Mutational analysis of an antibody Fv against a DUF1415 domain-containing protein

The target is a DUF1415 domain-containing protein from the Bacteroidota/Chlorobiota group: MAHSNVVTETQNWIRSVVIGCNFCPFAAKAMLRNTIRYTVMADCTTEQALDGLTEEFRLLSENDSIETSFLIFEHSFANFDNYLDIVHLAESVAASKSWKGIFQVAGFHPEYCFEGEDADDPANFTNRSMYPMFHILRERSITAAVEHFPNTDTIPERNIEYAQGKGLKYMELLRASCFAS

The starting Fv has a heavy chain (HC) and a light chain (LC), each numbered sequentially: VH: QVQLVQSGAEVKKPGSSVKVSCKASGGSSKFRLTSWVRQAPGQGLEWMGWIDARRGTTNYAQKFQGRVIITADESSNTAYMELNSLKSEDTAVYYCAKYRKYDNPWLPYESYIWIYIWGQGTMVTVSS VL: DIVLTQTPLSLPVSLGDQASISCRSSQSLVDPFGANLLHWYLQKPGQSPKLLIYKASYRDSGVPDRFSGSGSGTDFTLKISRVEAEDLGVYFCSQQIQLTPITFGAGTKLELK

All structures and binding effects described here are computational predictions that have yet to be tested by experiment.

The first variant changes HC leucine 107 to proline in CDR-H3, where the leucine rests against target Ile142, Val146 and Thr152. The mutation is predicted to impair binding severely, and the starting Fv remains the working design. No reliable bound structure emerges. Proline probably cannot cover this largely hydrophobic patch as leucine does, and its ring may also distort the loop.

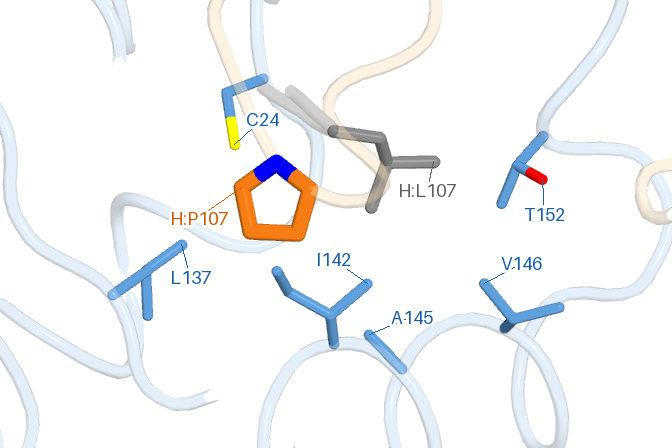
HC leucine 107 (gray) to proline (orange), with target residues including Ile142, Val146 and Thr152 in blue. Only one of the repeated predictions is pictured each time, with dashes for its possible hydrogen bonds; some don't hold up in repeat predictions, and the text doesn't count them.

In CDR-L2, LC lysine 55 to aspartate replaces a residue that forms a salt bridge with target Glu157. This is predicted to be highly damaging and is discarded. The complex cannot be modelled with confidence, but the likely cause is that an attraction between opposite charges gives way to repulsion between two carboxylates.

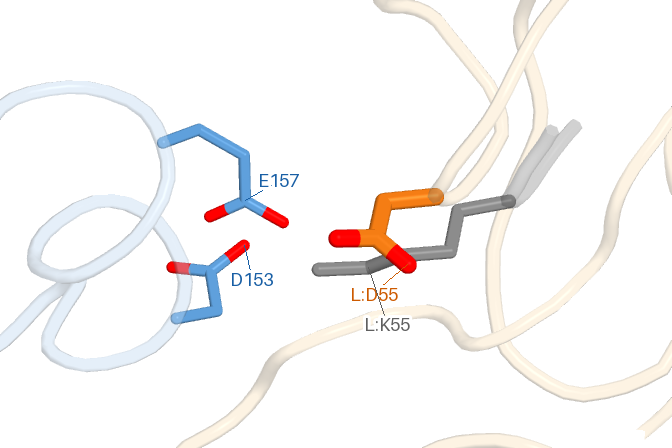
LC lysine 55 to aspartate, with target Asp153 and Glu157.

The next variant combines HC arginine 54 to valine in CDR-H2 with HC arginine 100 to glutamine and HC tyrosine 109 to leucine in CDR-H3. HC Arg54 contacts target Leu84 and pairs with Asp85. HC Arg100 hydrogen-bonds to the target Gly116 backbone and pairs with Glu117, while HC Tyr109 lies against target Gln104. Together the mutations are predicted to impair binding greatly, and none is kept. The binding mode becomes uncertain. Removing two salt bridges is a plausible cause, although the three effects cannot be separated.

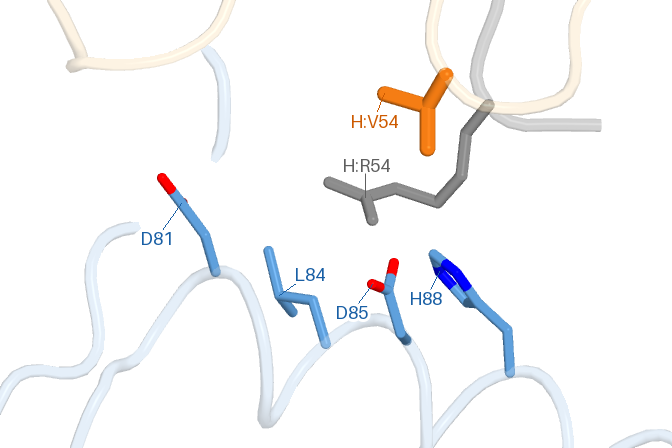
HC arginine 54 to valine, with target Asp81, Leu84, Asp85 and His88.

HC tyrosine 99 to glycine removes a CDR-H3 side chain that only grazes target Glu115. It is predicted to improve binding and enters the working design. The glycine itself makes only marginal contact with target Glu115 and Gly116, but the rest of the loop adjusts. HC Tyr102 gains contact with target Ala123, HC Trp106 reaches target Ala27, and HC Pro108 trades target Leu137 for Ile142. HC Tyr109 and Tyr116 lose their packing against target Gln104 and Gly116, respectively. Less bulk or more flexibility at its base may let the loop settle more favorably.

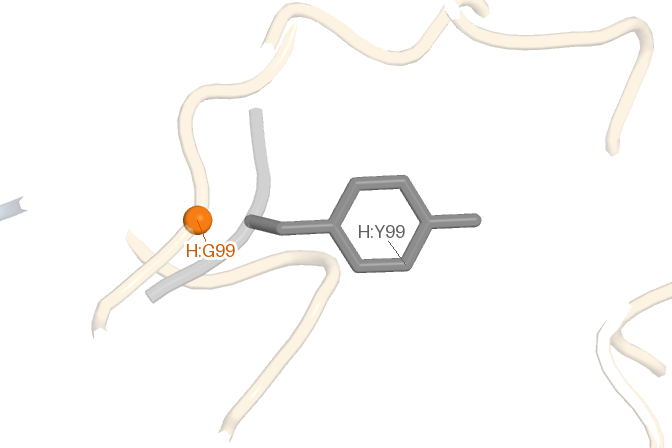
HC tyrosine 99 to glycine, with no target residue near enough to be drawn.

LC tyrosine 58 to proline alters a CDR-L2 residue that lies against target Glu157. Predicted binding is sharply impaired, so the tyrosine stays. With no dependable structure to inspect, both the lost aromatic contact and proline's backbone constraints are possible explanations.

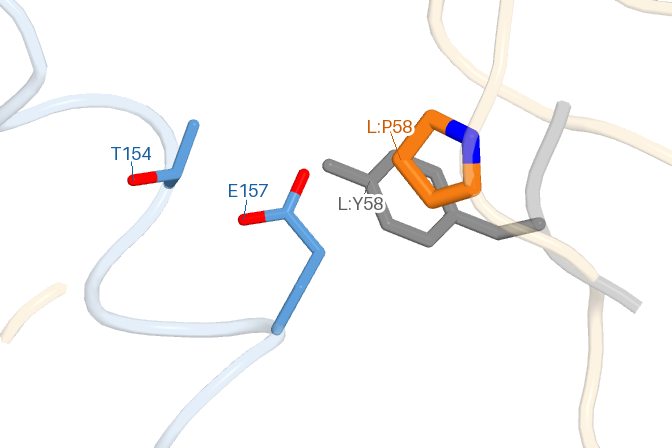
LC tyrosine 58 to proline, with target Thr154 and Glu157.

In CDR-H1, HC arginine 32 to isoleucine replaces a residue in light contact with target Glu115. The variant is predicted to be very damaging and is set aside. It has no well-defined placement on the target. So slight an original contact does not explain the loss, although the positive charge may help near this acidic loop.

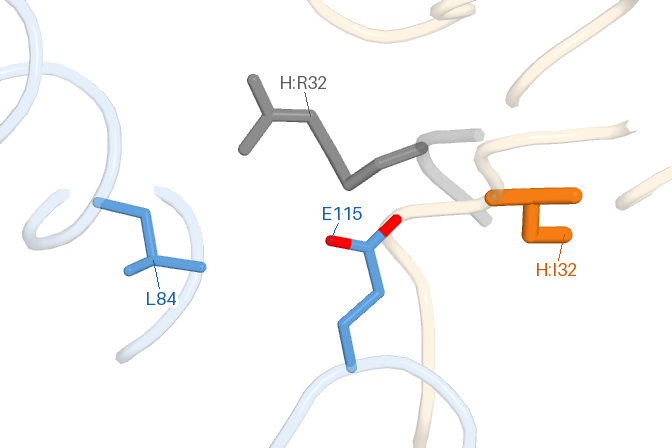
HC arginine 32 to isoleucine, with target Leu84 and Glu115.

Another variant spans the three HC loops with serine 28 to glutamate, arginine 55 to isoleucine and tyrosine 116 to glutamate. HC Ser28 brushes target Cys113 and Ala119, and HC Tyr116 brushes target Gly116. HC Arg55 packs against and hydrogen-bonds to target His88 and forms a salt bridge with Glu91. The combination is predicted to impair binding strongly and is dropped. Its contacts cannot be assigned reliably. Adding two negative charges while removing a positive one probably suits this acidic surface poorly, but no single mutation can be blamed.

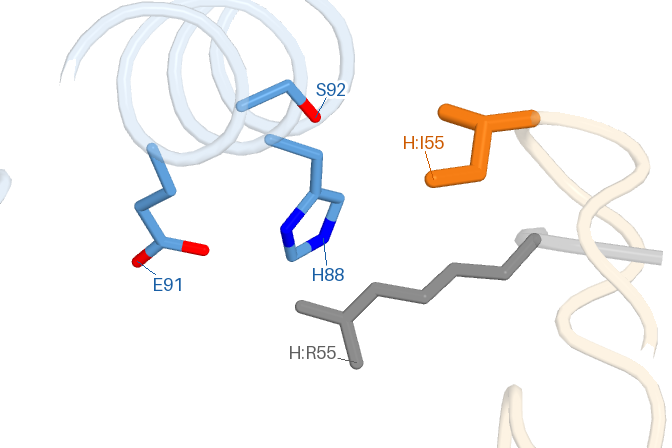
HC arginine 55 to isoleucine, with target His88, Glu91 and Ser92.

HC serine 28 to leucine changes only the position bordering target Cys113 and Ala119. A large impairment of binding is predicted, and serine is retained. No trustworthy complex is obtained. Since both variants with a larger residue here fare badly, the site may have room only for a small one.

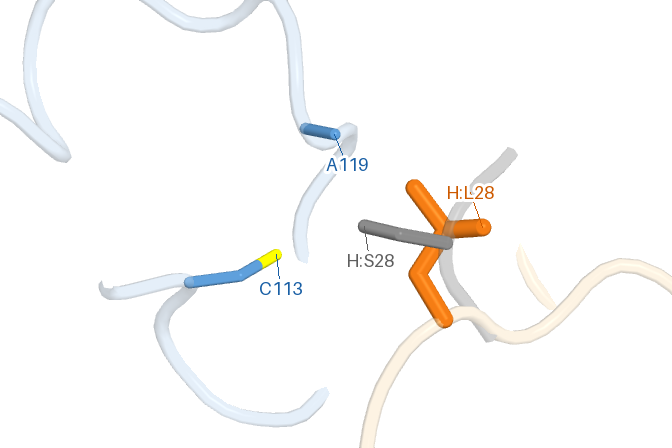
HC serine 28 to leucine, with target Cys113 and Ala119.

Four mutations are then made together: HC asparagine 104 to phenylalanine, HC proline 105 to glycine and HC tyrosine 116 to lysine in CDR-H3, and LC proline 32 to phenylalanine in CDR-L1. HC Pro105 sits against target Phe108 and Asn127. HC Asn104 only skims target Phe23 and Ile155, HC Tyr116 skims target Gly116, and LC Pro32 has no persistent contact. The set is predicted to be advantageous, and all four join the working design.

HC Phe104 now nestles among target Phe114, Thr126, Pro156, Asn159 and Ile160. The HC Gly105 backbone hydrogen-bonds to target Asn127 and His135, and the HC Asp103 backbone also bonds to target Asn127. HC Lys116 forms a salt bridge with target Glu117, and LC Phe32 covers target Val146. Greater hydrophobic burial, a complementary charge and the backbone NH that proline lacks could each contribute, in unknown shares.

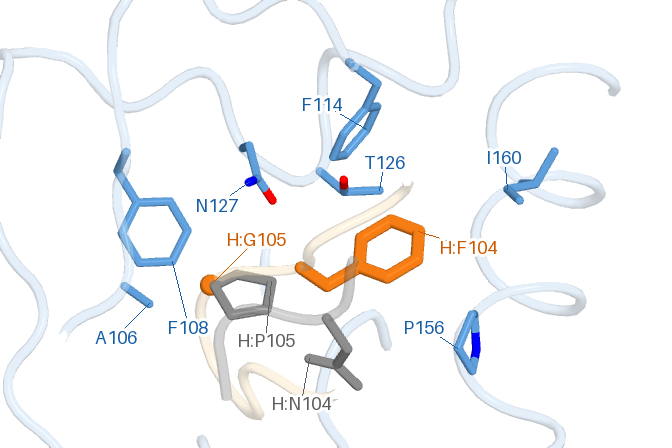
HC proline 105 to glycine and asparagine 104 to phenylalanine, with target residues including Phe108, Phe114, Asn127 and Pro156.

The following variant carries HC serine 29 to phenylalanine in CDR-H1, with HC glycine 99 to leucine and HC aspartate 103 to threonine in CDR-H3. HC Ser29 has no stable contact, and HC Gly99 lies at the edge of target Glu115 and Gly116. HC Asp103 hydrogen-bonds to target Tyr112 and, through its backbone, to Asn127. These mutations are predicted to be severely damaging and are not adopted. HC Thr103 makes neither bond and only grazes target Phe114 and Asn127, while HC Phe29 and Leu99 find no steady partner. Backbone bonds from HC Lys101 to target Glu115 and from HC Gly105 to target Asn127 disappear, as does the contact of HC Tyr109 with target Pro156. This suggests a displaced CDR-H3, perhaps from the threonine or from renewed bulk at HC position 99.

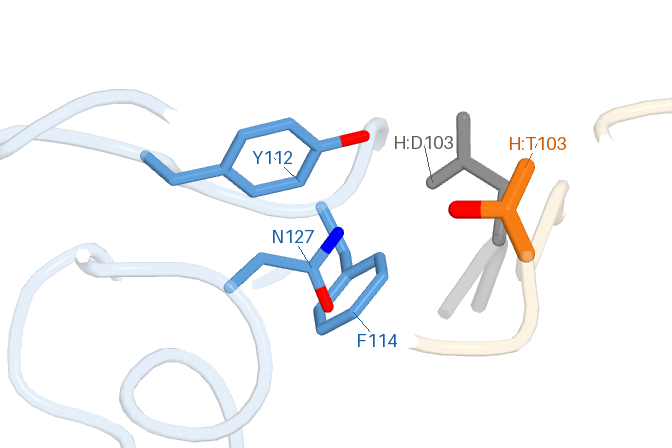
HC aspartate 103 to threonine, with target Tyr112, Phe114 and Asn127.

HC threonine 57 to glutamate affects a CDR-H2 position with no lasting target contact. It is predicted to be tolerated, with binding essentially unchanged, and the working design keeps threonine. The glutamate also stays clear of the target, which probably explains the neutral result. Elsewhere, HC Ser28 gains a hydrogen bond to the target Ala119 backbone and HC Trp106 meets target Ile36, without evident benefit.

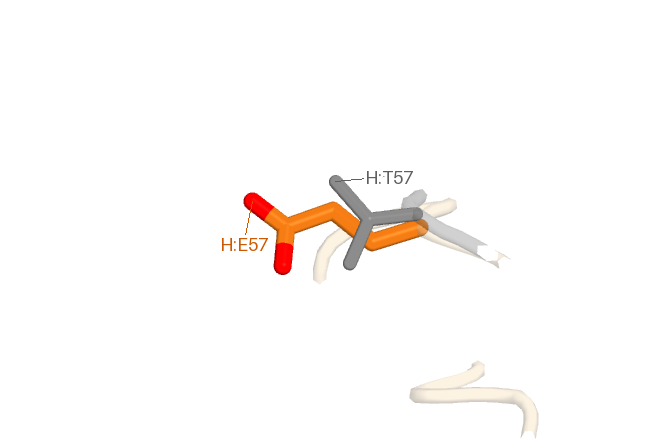
HC threonine 57 to glutamate, with no target residue close enough to show.

HC threonine 57 to glutamate then recurs alongside HC arginine 55 to tyrosine and, in CDR-H3, HC tyrosine 112 to serine. HC Thr57 is still unengaged, HC Arg55 contacts target His88 and pairs with Glu91, and HC Tyr112 scarcely reaches target Glu115. This variant is predicted to improve binding and becomes the working design. HC Tyr55 gives up the salt bridge but stays against target His88 and hydrogen-bonds to the Leu84 backbone. HC Glu57 just reaches target His88, and HC Ser112 makes no consistent contact. The HC Ser28 backbone bonds to target Asp118, HC Arg32 and Trp106 gain packing against target Glu115 and Ile36, respectively, and HC Pro108 leaves target Gln104. Because the glutamate alone is neutral, the gain probably involves one or both of the other mutations.

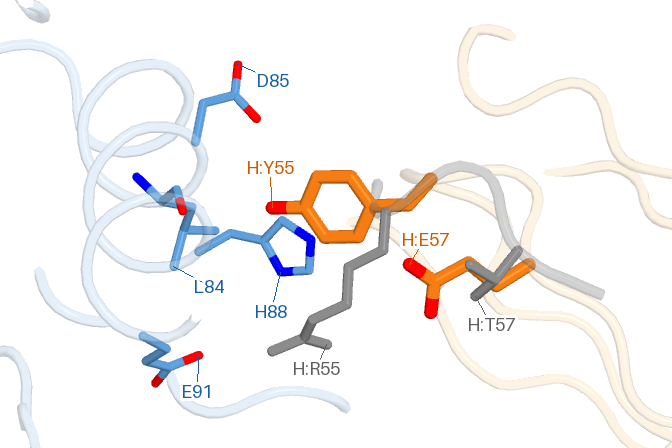
HC arginine 55 to tyrosine and threonine 57 to glutamate, with target Leu84, Asp85, His88 and Glu91.

HC serine 29 to arginine replaces a residue that by now hydrogen-bonds to the backbone of target Gly116 and Glu117. The mutation is predicted to be advantageous and is carried forward. HC Arg29 extends along target Phe80, Leu84, Cys113 and Glu115, bonding to the Cys113 backbone and forming a salt bridge with Glu115. Its main chain bonds to that of target Gly116 and Glu117. Nearby, HC Ser28 gains packing against target Ala119 and HC Lys101 against target Glu115, while HC Arg32 exchanges its packing on that glutamate for a backbone hydrogen bond. Arginine appears to fit because its long stem covers nonpolar surface while its tip meets a negative charge.

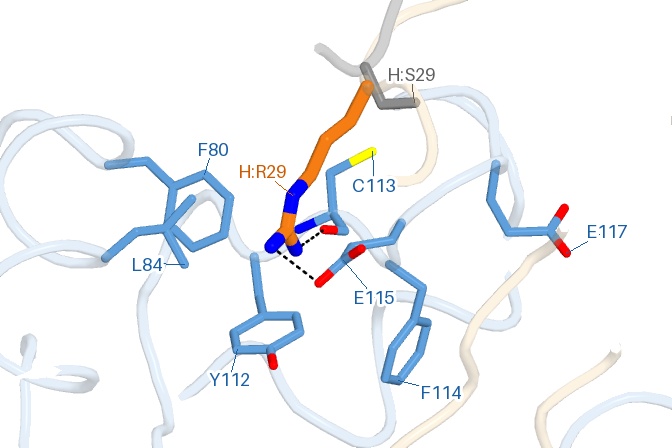
HC serine 29 to arginine, with target residues including Phe80, Leu84, Cys113 and Glu115.

In CDR-H3, HC lysine 101 to phenylalanine changes a residue that rests on target Glu115 and shares a main-chain hydrogen bond with it. Predicted binding is about the same, so lysine remains. Phenylalanine preserves both interactions, which suggests that they depend little on this side chain's charge. The HC Leu33 backbone gains a bond to target Glu115, while HC Arg29 loses its contact with target Phe80 and its main-chain bond to Gly116.

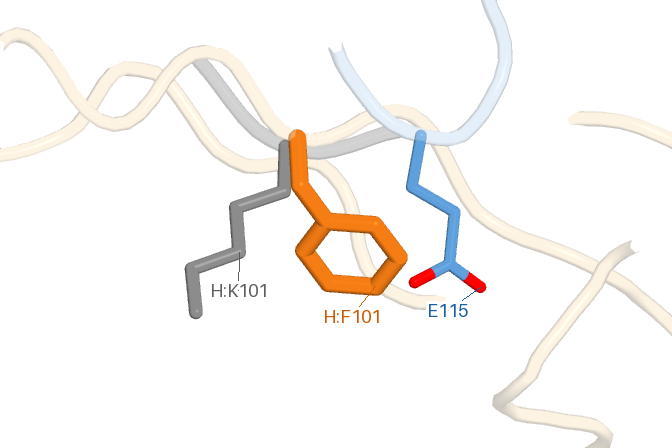
HC lysine 101 to phenylalanine, with target Glu115.

The best design overall carries HC Arg29, Tyr55, Glu57, Gly99, Phe104, Gly105, Ser112 and Lys116, together with LC Phe32. Its interface is modelled with confidence, and it is predicted to bind far better than the starting Fv.

Its sequence is: VH: QVQLVQSGAEVKKPGSSVKVSCKASGGSRKFRLTSWVRQAPGQGLEWMGWIDARYGETNYAQKFQGRVIITADESSNTAYMELNSLKSEDTAVYYCAKGRKYDFGWLPYESSIWIKIWGQGTMVTVSS VL: DIVLTQTPLSLPVSLGDQASISCRSSQSLVDFFGANLLHWYLQKPGQSPKLLIYKASYRDSGVPDRFSGSGSGTDFTLKISRVEAEDLGVYFCSQQIQLTPITFGAGTKLELK

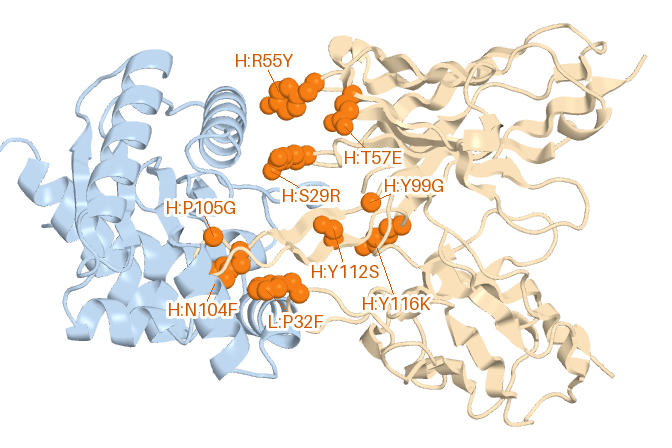
The whole final complex, with the target in pale blue, the Fv in pale orange and side chains that differ from the start as orange spheres.

Against this target, the predictions favor a hydrophobic CDR-H3 tip held by hydrogen bonds. In the best design, HC Trp106 sits among target Ile14, Val18, Cys24, Ala27, Phe70, Phe108 and His135, and HC Phe104 now lies against target Phe23, Cys24 and Thr126. HC Tyr102 covers target Phe114 and Ile160, while HC Leu107 and Pro108 join LC Phe32 and Phe33 on the patch around target Ile142 and Val146. HC Asp103 and Gly105 supply the bonds to target Tyr112, Asn127 and His135. Small residues are favored at HC positions 28 and 99.

Around this core, the models favor positive side chains facing the target's acids: HC Arg29 and Arg32 at target Glu115, HC Arg100 at Glu117, HC Arg54 at Asp81 and Asp85, and LC Lys55 at Glu157. Tyrosine suits LC position 58, beside target Glu157, and HC position 55, against target His88. HC positions 57 and 101 tolerate the substitutions tried. The predictions argue against proline at HC position 107 or LC position 58, added bulk at HC positions 28 and 99, and loss of positive charge at HC position 32 or LC position 55. Replacing HC Arg54, Arg100 or Asp103, or adding acids beside the target's acidic loop, also looks unfavorable, although that evidence comes only from combined mutations.